# Mutations in a nanobody designed against UPF0102 protein FJY46_01195

The target was UPF0102 protein FJY46_01195 from Betaproteobacteria.

Target sequence: MEKTLADSKRRAQQAAQRGRQAEDQACDWLTRQGLVLVERNSRFRGGEIDLVMRDKTSIVFVEVRYRSHMAYGGALASLNPKKQSRIRHAASCYLQRTYGNCHWPSCRFDVILIQAGTLSWIPGAF

Starting nanobody, numbered sequentially along the chain: QVQLVESGGGLVQAGGSLRLSCVVSGSVSNVLNMGWYRQAPGKQRELVAAITSSGRTVYVDSVKGRFTISKDNAKKTVYLQMNSLKPEDTADYFCNLIRRSSGLSRVWGQGTQVTVSS

This is the structural model for those sequences.
Amino acid sequence: MEKTLADSKRRAQQAAQRGRQAEDQACDWLTRQGLVLVERNSRFRGGEIDLVMRDKTSIVFVEVRYRSHMAYGGALASLNPKKQSRIRHAASCYLQRTYGNCHWPSCRFDVILIQAGTLSWIPGAF
Amino acid sequence: QVQLVESGGGLVQAGGSLRLSCVVSGSVSNVLNMGWYRQAPGKQRELVAAITSSGRTVYVDSVKGRFTISKDNAKKTVYLQMNSLKPEDTADYFCNLIRRSSGLSRVWGQGTQVTVSS
Repeated sequence: MEKTLADSKRRAQQAAQRGRQAEDQACDWLTRQGLVLVERNSRFRGGEIDLVMRDKTSIVFVEVRYRSHMAYGGALASLNPKKQSRIRHAASCYLQRTYGNCHWPSCRFDVILIQAGTLSWIPGAF
Repeated sequence: QVQLVESGGGLVQAGGSLRLSCVVSGSVSNVLNMGWYRQAPGKQRELVAAITSSGRTVYVDSVKGRFTISKDNAKKTVYLQMNSLKPEDTADYFCNLIRRSSGLSRVWGQGTQVTVSS
């Protein structure tokens, strides 16, 4: 009984660590592409953003997806319309918080898929 | 100026195959990826498949194992081989190119209709 609970906590901690590792890898990769990190794990009511980065004058909202299976040359996990809507809402909240009623910079939404240690960058995915 | 011209759409019965082509015209540099998006009536445009400049491919789950994206750099053409087509694949299919200039630049084609009858 106690070992079963400990095993569950260990698995949950390992999953969380894999998620953080994927975000670190994505951030490092995008930095090598010339992007600058602004903020991580921005949370707002109704949504969250994994990475907020700057690409010159544009703000880039990055969704990081992790897949353990390599089938079919890297399947992008389905990013359903509700998830996209939550990300767009969180982005609007971020822009309102940061720029208010001033002119907002251009922005885009990028997806980073990490699958079996392999990274795919889909800029402007949605 | 860069333009994308799609071809290969049409009417096909369920279980059939089509091959879409997207020819890139004009001067193109710093391409990050190309891809295919689709839009069914009343729905938002969604990514179907993408291929990076290094040749790495990404697919949405609903088409994996059935669709294959590929490119021919000499012909400046990107292909989408669509096998085992289903009525739910019916949509306008759009070619897309993303490149890096001073920022990020996106180009769309005009689209090609794919209709899958049951």

All structures and outcomes here were computed: a prediction, not an experiment, settled each comparison.

## V58I+R100K

With V58I+R100K, predicted binding was weaker than for the starting nanobody, which remained the parent sequence. Binder V58 in CDR2 had rested against target L76 and I122, while R100 in CDR3 had formed a salt bridge with target D55. Isoleucine adds a carbon, and lysine keeps the positive charge with fewer hydrogen-bond donors. The design could not be placed reliably on the target, and either mutation could have been responsible.

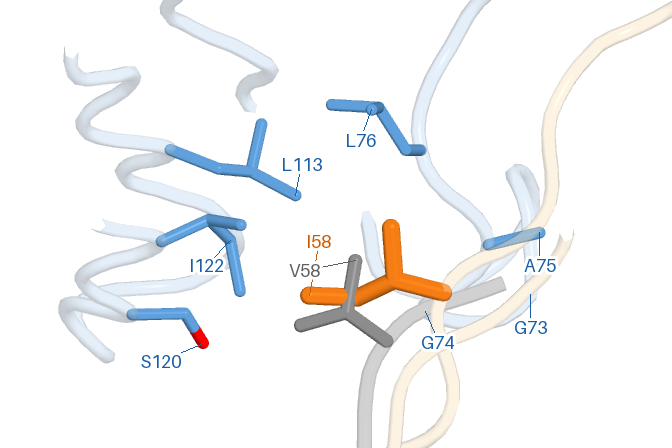
V58I is shown with the old side chain in gray, the new one in orange, and target residues including L76, L113 and I122 in blue. In every panel, a dashed line is a polar contact in that particular model; the text counts only contacts that most of the models share.

## I98L+S102T

The CDR3 pair I98L+S102T greatly reduced predicted binding and was dropped. Binder I98 had lain against target P123, whereas S102 had only grazed target K56. Leucine moves the branch point of the side chain, which might have spoiled the fit against the proline ring, and threonine adds a methyl group. Without a dependable model of the new complex, that explanation stayed tentative.

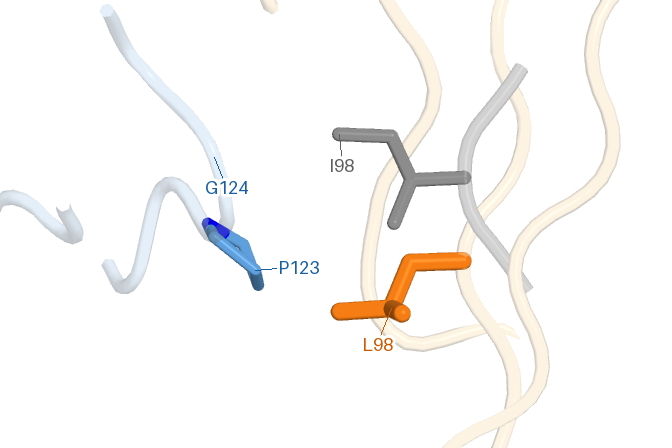
Binder mutation I98L appears beside target P123 and G124.

## R56N+L104P

R56N+L104P was predicted to destabilize the complex severely, so the parent sequence stood. Binder R56 in CDR2 had leaned on target T118, and L104 in CDR3 on target R108 and P123. Asparagine has a much shorter reach than arginine, while proline restricts the backbone and removes its NH. Lost packing or a distorted loop could have explained the result, but the design's position was too uncertain to tell.

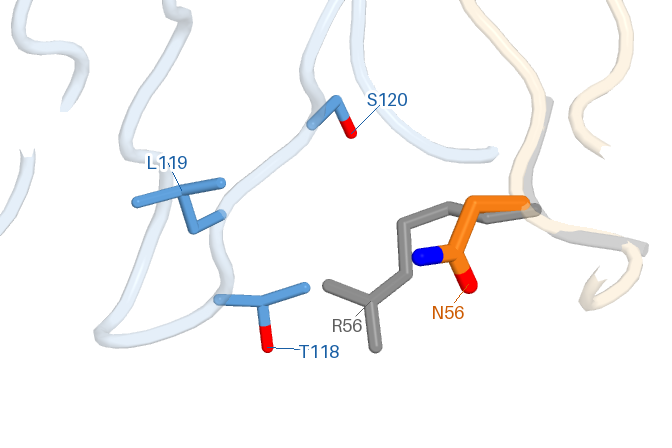
R56N is overlaid on the parent's pose, near target T118, L119 and S120.

## R100I

Predicted binding was far weaker with R100I alone, and the mutation was discarded. The binder's arginine had paired with target D55, despite lying near the positive charge of target R108. Isoleucine can offer neither a charge nor side-chain hydrogen bonds. No trustworthy arrangement emerged, but the result suggested that arginine's interactions outweighed any repulsion from R108.

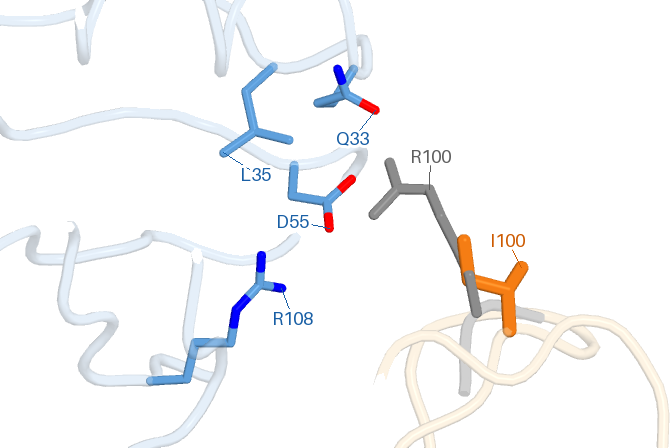
R100I is superimposed on the parent's pose among target Q33, L35, D55 and R108.

## Y59F

Y59F left predicted binding essentially unchanged and was not adopted. In CDR2, binder Y59 had sat against target Y72. Phenylalanine, which keeps the ring but lacks the hydroxyl, only brushed target G74, A75 and L76. Neither the hydroxyl nor the contact with Y72 therefore seemed to contribute much in this parent.

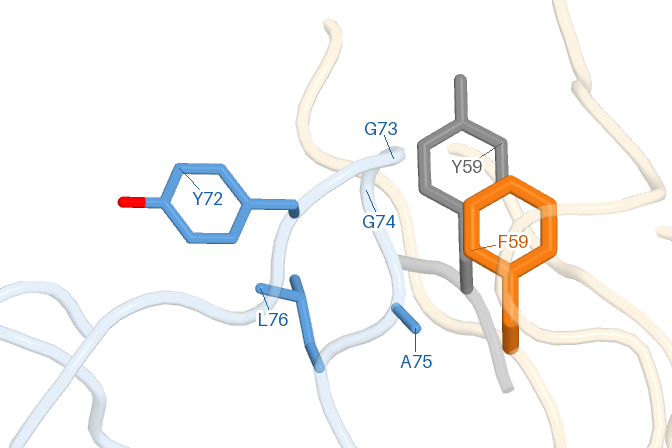
Binder mutation Y59F is drawn with the target stretch from Y72 to L76.

## N33W

The modelled interface improved with N33W, and this design became the parent sequence. Binder N33 in CDR1 had made only glancing contact with target W121, I122 and P123. Tryptophan settled against I122 and P123 and formed a hydrogen bond to the P123 backbone.

An indole offers a broad nonpolar face together with an NH donor, which plausibly suited a hydrophobic strand with an available backbone carbonyl. The gain came even though binder I98 lost its contact with target P123, so preserving every existing contact was not necessary.

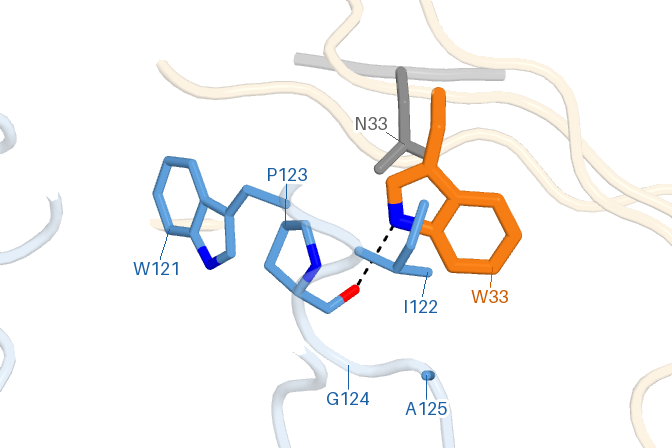
Binder mutation N33W is shown alongside target W121, I122, P123, G124 and A125.

## R100N+R106E

R100N+R106E was expected to reduce affinity sharply, and the N33W parent was retained. In that parent, binder R100 bridged to target D55, hydrogen-bonded to the backbone of target Q33 and lay against target W121. Binder R106, also in CDR3, hydrogen-bonded to the backbone of target G124.

The mutated nanobody docked differently, with N100 bonding to the backbone of target A125 and E106 touching target L76. These new contacts apparently did not make up for the arrangement that was lost.

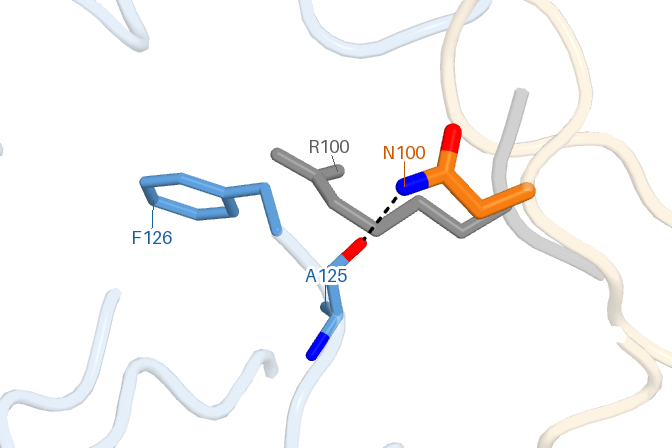
R100N is shown near target A125 and F126, with the parent binder overlaid on this design's pose.

## W33F+R100E

Combining W33F+R100E made predicted binding much weaker, and neither mutation was kept. Phenylalanine preserves an aromatic face but lacks the NH with which binder W33 presumably bonded to the target's P123 backbone. Glutamate at binder position 100 would bring a negative charge toward target D55, turning attraction into repulsion. Both were plausible costs, although the design had no reliable pose in which to check them.

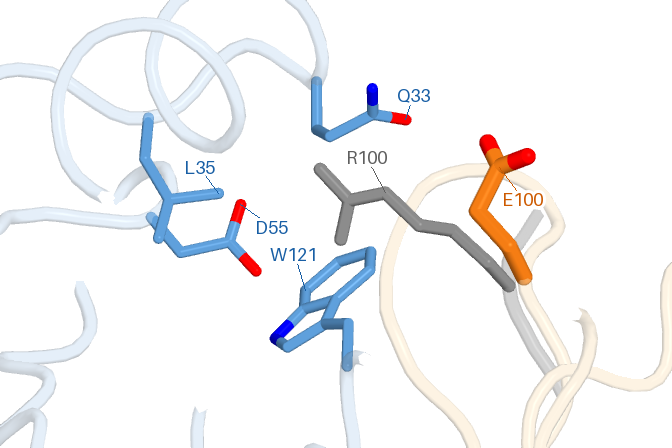
R100E is laid onto the parent's pose beside target Q33, L35, D55 and W121.

## R100K+G103I

The modelled interface deteriorated badly with R100K+G103I, which was set aside. Lysine could in principle still pair with target D55, but it lacks the flat guanidinium group that may have helped binder R100 engage target Q33 and W121 as well. Binder G103 had only skimmed target K56, and isoleucine there could have crowded or stiffened CDR3. The new contacts could not be established.

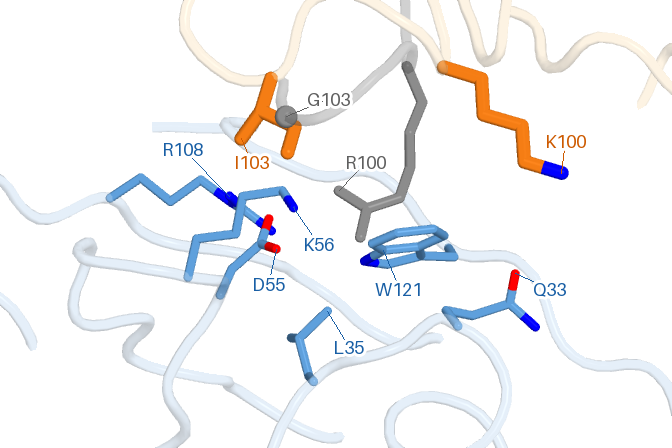
R100K+G103I is overlaid on the parent's pose, with target residues including Q33, D55, K56 and W121.

## L104Y

On its own, L104Y caused a large drop in predicted binding and was rejected. Binder L104 had nestled against target R108 and P123. Tyrosine is longer, more rigid and polar at its tip, so it may have fitted poorly where a compact aliphatic group had sat. This inference rested on the parent's structure, since the variant's placement was uncertain.

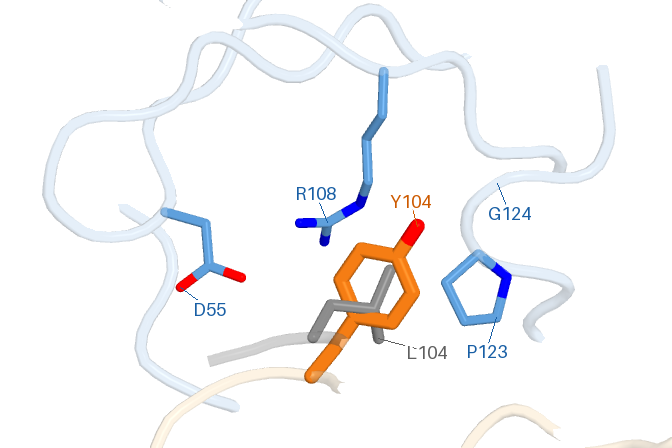
Binder mutation L104Y appears with target D55, R108, P123 and G124.

## L32A+R106A

L32A+R106A was predicted to destabilize the complex greatly, leaving the parent sequence in place. Binder L32 in CDR1 had made nonpolar contact with target W121 and P123, and R106 had bonded to the backbone of target G124. Alanine's methyl group would probably reach neither site. No convincing complex was obtained, and the costs of the two truncations could not be separated.

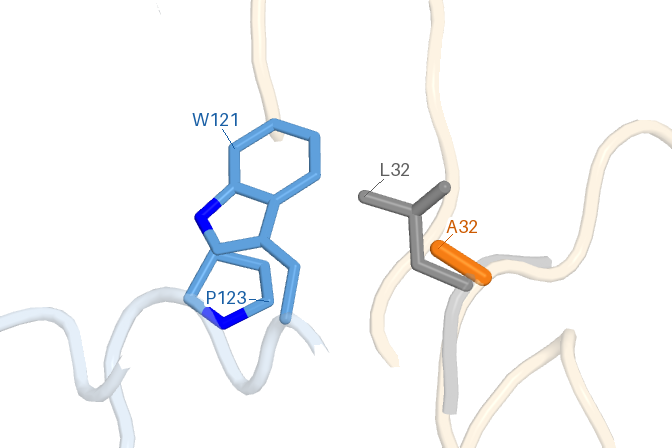
L32A is superimposed on the parent's pose next to target W121 and P123.

## L32A+L104Q

Predicted binding also fell steeply with L32A+L104Q, which was not carried forward. Both binder leucines had touched target P123, with L32 also meeting target W121 and L104 meeting target R108. Shortening one and making the other polar probably stripped hydrophobic cover from around the proline, although no dependable pose was available to confirm this.

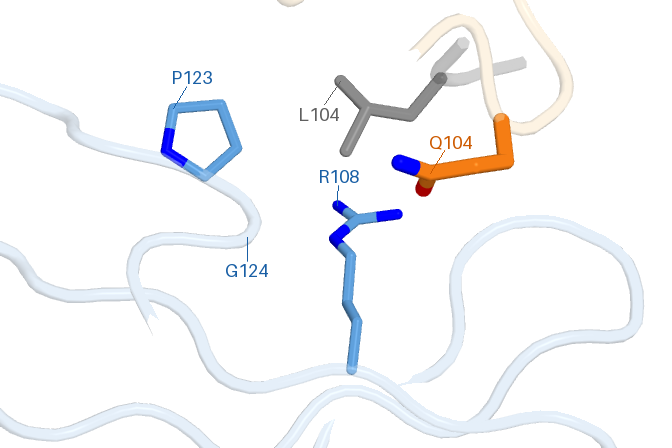
L104Q is placed on the parent's pose with target R108, P123 and G124.

## Y59L+L104I

Y59L+L104I was expected to enhance affinity, and both mutations joined N33W in the parent sequence. The backbone of binder Y59 had hydrogen-bonded to the backbone of target A77, and with leucine the partner became target L76. Binder I104 kept the contacts with target R108 and P123 that leucine had made.

Because the bond at position 59 joined two main chains, the smaller side chain may have acted indirectly, letting CDR2 sit differently along the target strand. Alternatively, isoleucine's branching may have fitted its site better. Neither mutation was tested alone, so the credit belonged to the pair.

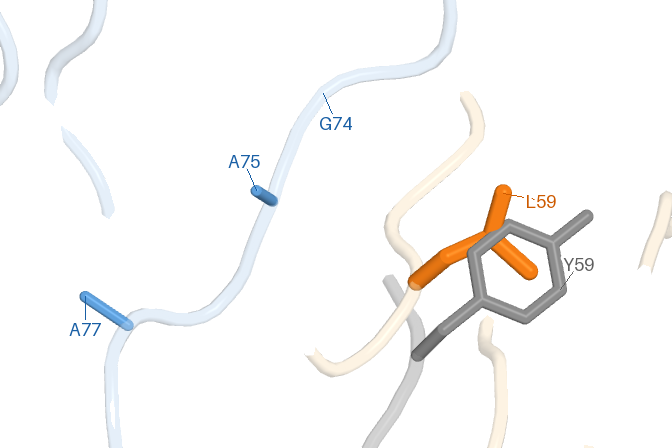
Binder mutation Y59L is drawn beside target G74, A75 and A77.

## R100T

Against the new parent, R100T left predicted binding far weaker and was discarded. Binder R100 had still linked target D55, the Q33 backbone and W121. Threonine can form hydrogen bonds, but it is short and neutral, and the design could not be positioned with confidence. Together with R100I, this suggested that the site needed length and positive charge beyond simple polarity or hydrophobicity.

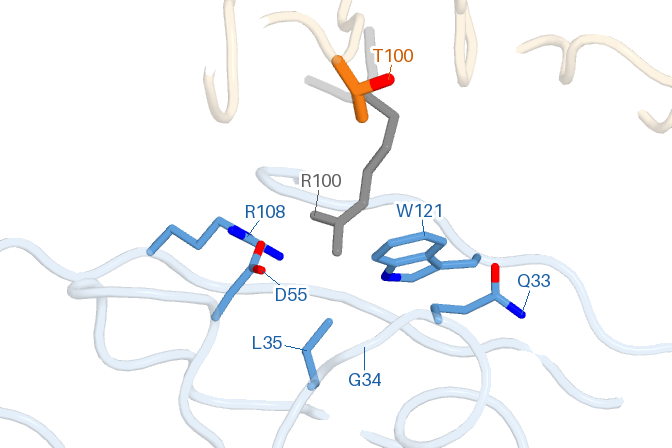
R100T is overlaid on the parent's pose among target residues including Q33, D55, R108 and W121.

## L59Y+R106Q

A large loss of predicted binding followed L59Y+R106Q, so the parent sequence stayed. Binder L59 had shared a backbone hydrogen bond with target L76, and R106 had bonded to the backbone of target G124. The design's own contacts were unresolved. Tyrosine had been tolerated in earlier parents, which cast suspicion on the shorter, uncharged glutamine, though the reversion could also have contributed.

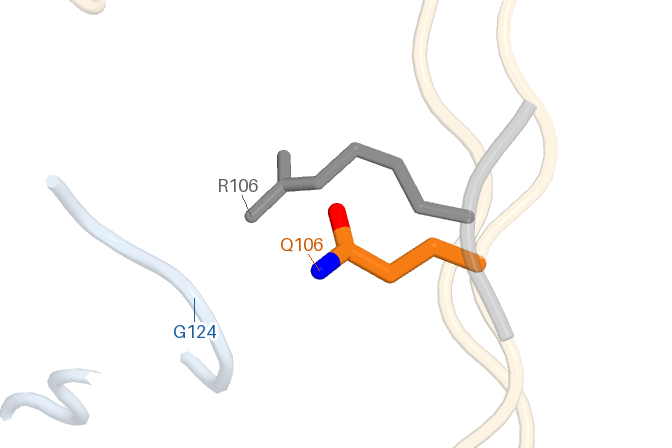
Binder mutation R106Q is shown with target G124.

## L59W

With L59W, predicted binding was about the same, and leucine was retained. Tryptophan lay against target G73, whereas leucine had made the backbone bond to target L76. Elsewhere, two binder framework contacts disappeared: Y37 with target A125 and K64 with target A75. The new contact may have offset these losses, but the added bulk brought no net benefit.

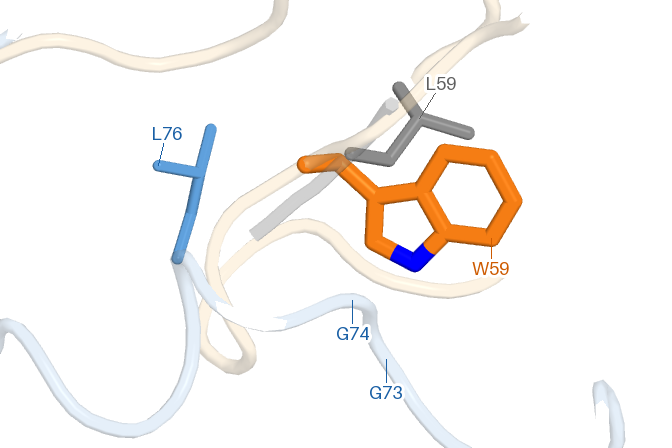
Binder mutation L59W appears near target G73, G74 and L76.

## R100D+R106N

R100D+R106N was expected to reduce affinity drastically and was dropped. Aspartate put a short acidic side chain where binder R100 had paired with the acidic target D55. Asparagine at binder position 106 may have been too short to reach the backbone of target G124. No reliable geometry was obtained, but the outcome agreed with the earlier replacements of these arginines.

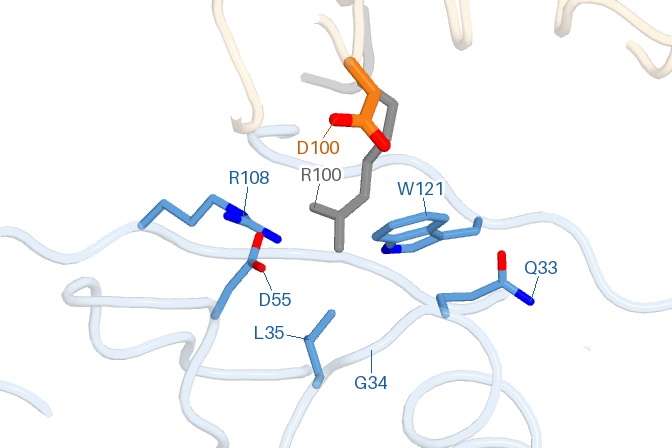
R100D is laid onto the parent's pose with target residues including Q33, D55, R108 and W121.

## L59F+G103S

The modelled interface deteriorated with L59F+G103S, and the parent sequence was kept. Binder F59 only grazed target L76 and A77, in place of leucine's backbone bond to L76, and binder K64 lost its contact with target A75. Binder G103 had lightly touched target D55, while serine made no consistent contact. Looser CDR2 contacts or reduced CDR3 flexibility could have contributed, but L59W had absorbed similar losses, so the contacts did not fully explain the result.

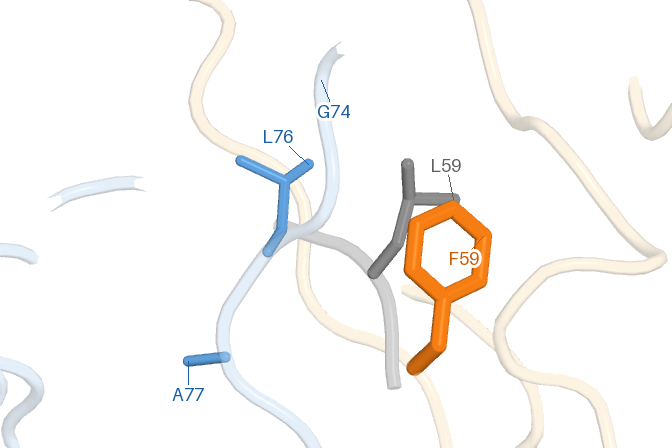
Binder mutation L59F is drawn with target G74, L76 and A77.

## N33W+Y59L+L104I

The best design overall carried N33W+Y59L+L104I. Its predicted binding was far stronger than that of the starting nanobody, and its interface was modelled with moderate confidence.

Final sequence: QVQLVESGGGLVQAGGSLRLSCVVSGSVSNVLWMGWYRQAPGKQRELVAAITSSGRTVLVDSVKGRFTISKDNAKKTVYLQMNSLKPEDTADYFCNLIRRSSGISRVWGQGTQVTVSS

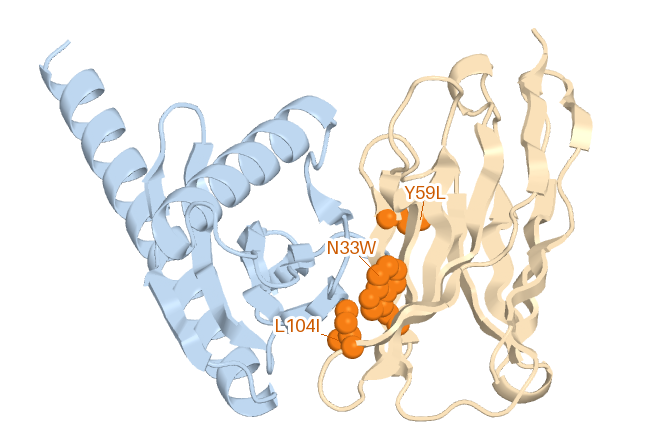
The whole final complex is shown with the target in pale blue, the binder in pale orange and the side chains of N33W+Y59L+L104I as orange spheres.

## What this target wanted from a binder

The predictions favored hydrophobic cover over the target strand from W121 to P123, supplied by binder L32, W33 and I104. Tryptophan at position 33, combining a broad ring with a backbone hydrogen bond, gave the only gain traced to a single mutation. Position 104 suited a branched aliphatic residue, either leucine or isoleucine.

Around that patch, the models favored arginine at binder position 100, where it reached target D55, Q33 and W121. They also supported keeping R106 for its bond to the target's G124 backbone, although R106, like L32, was only changed alongside other mutations. Framework Y37 added hydrogen bonds to the backbone of target G124 and A125.

A second patch, at target A75 and L76, was met by binder L47, V58, L59 and K64. Position 59 was comparatively tolerant: leucine bonded through its main chain, and larger aromatic side chains offered no predicted advantage.

Above all, the predictions argued against replacing binder R100 or putting tyrosine at position 104. On the less direct evidence of paired mutations, they also discouraged proline or glutamine at 104, shortening L32, R56 or R106, adding a side chain at G103, and assuming that conservative swaps such as V58I or I98L would be harmless.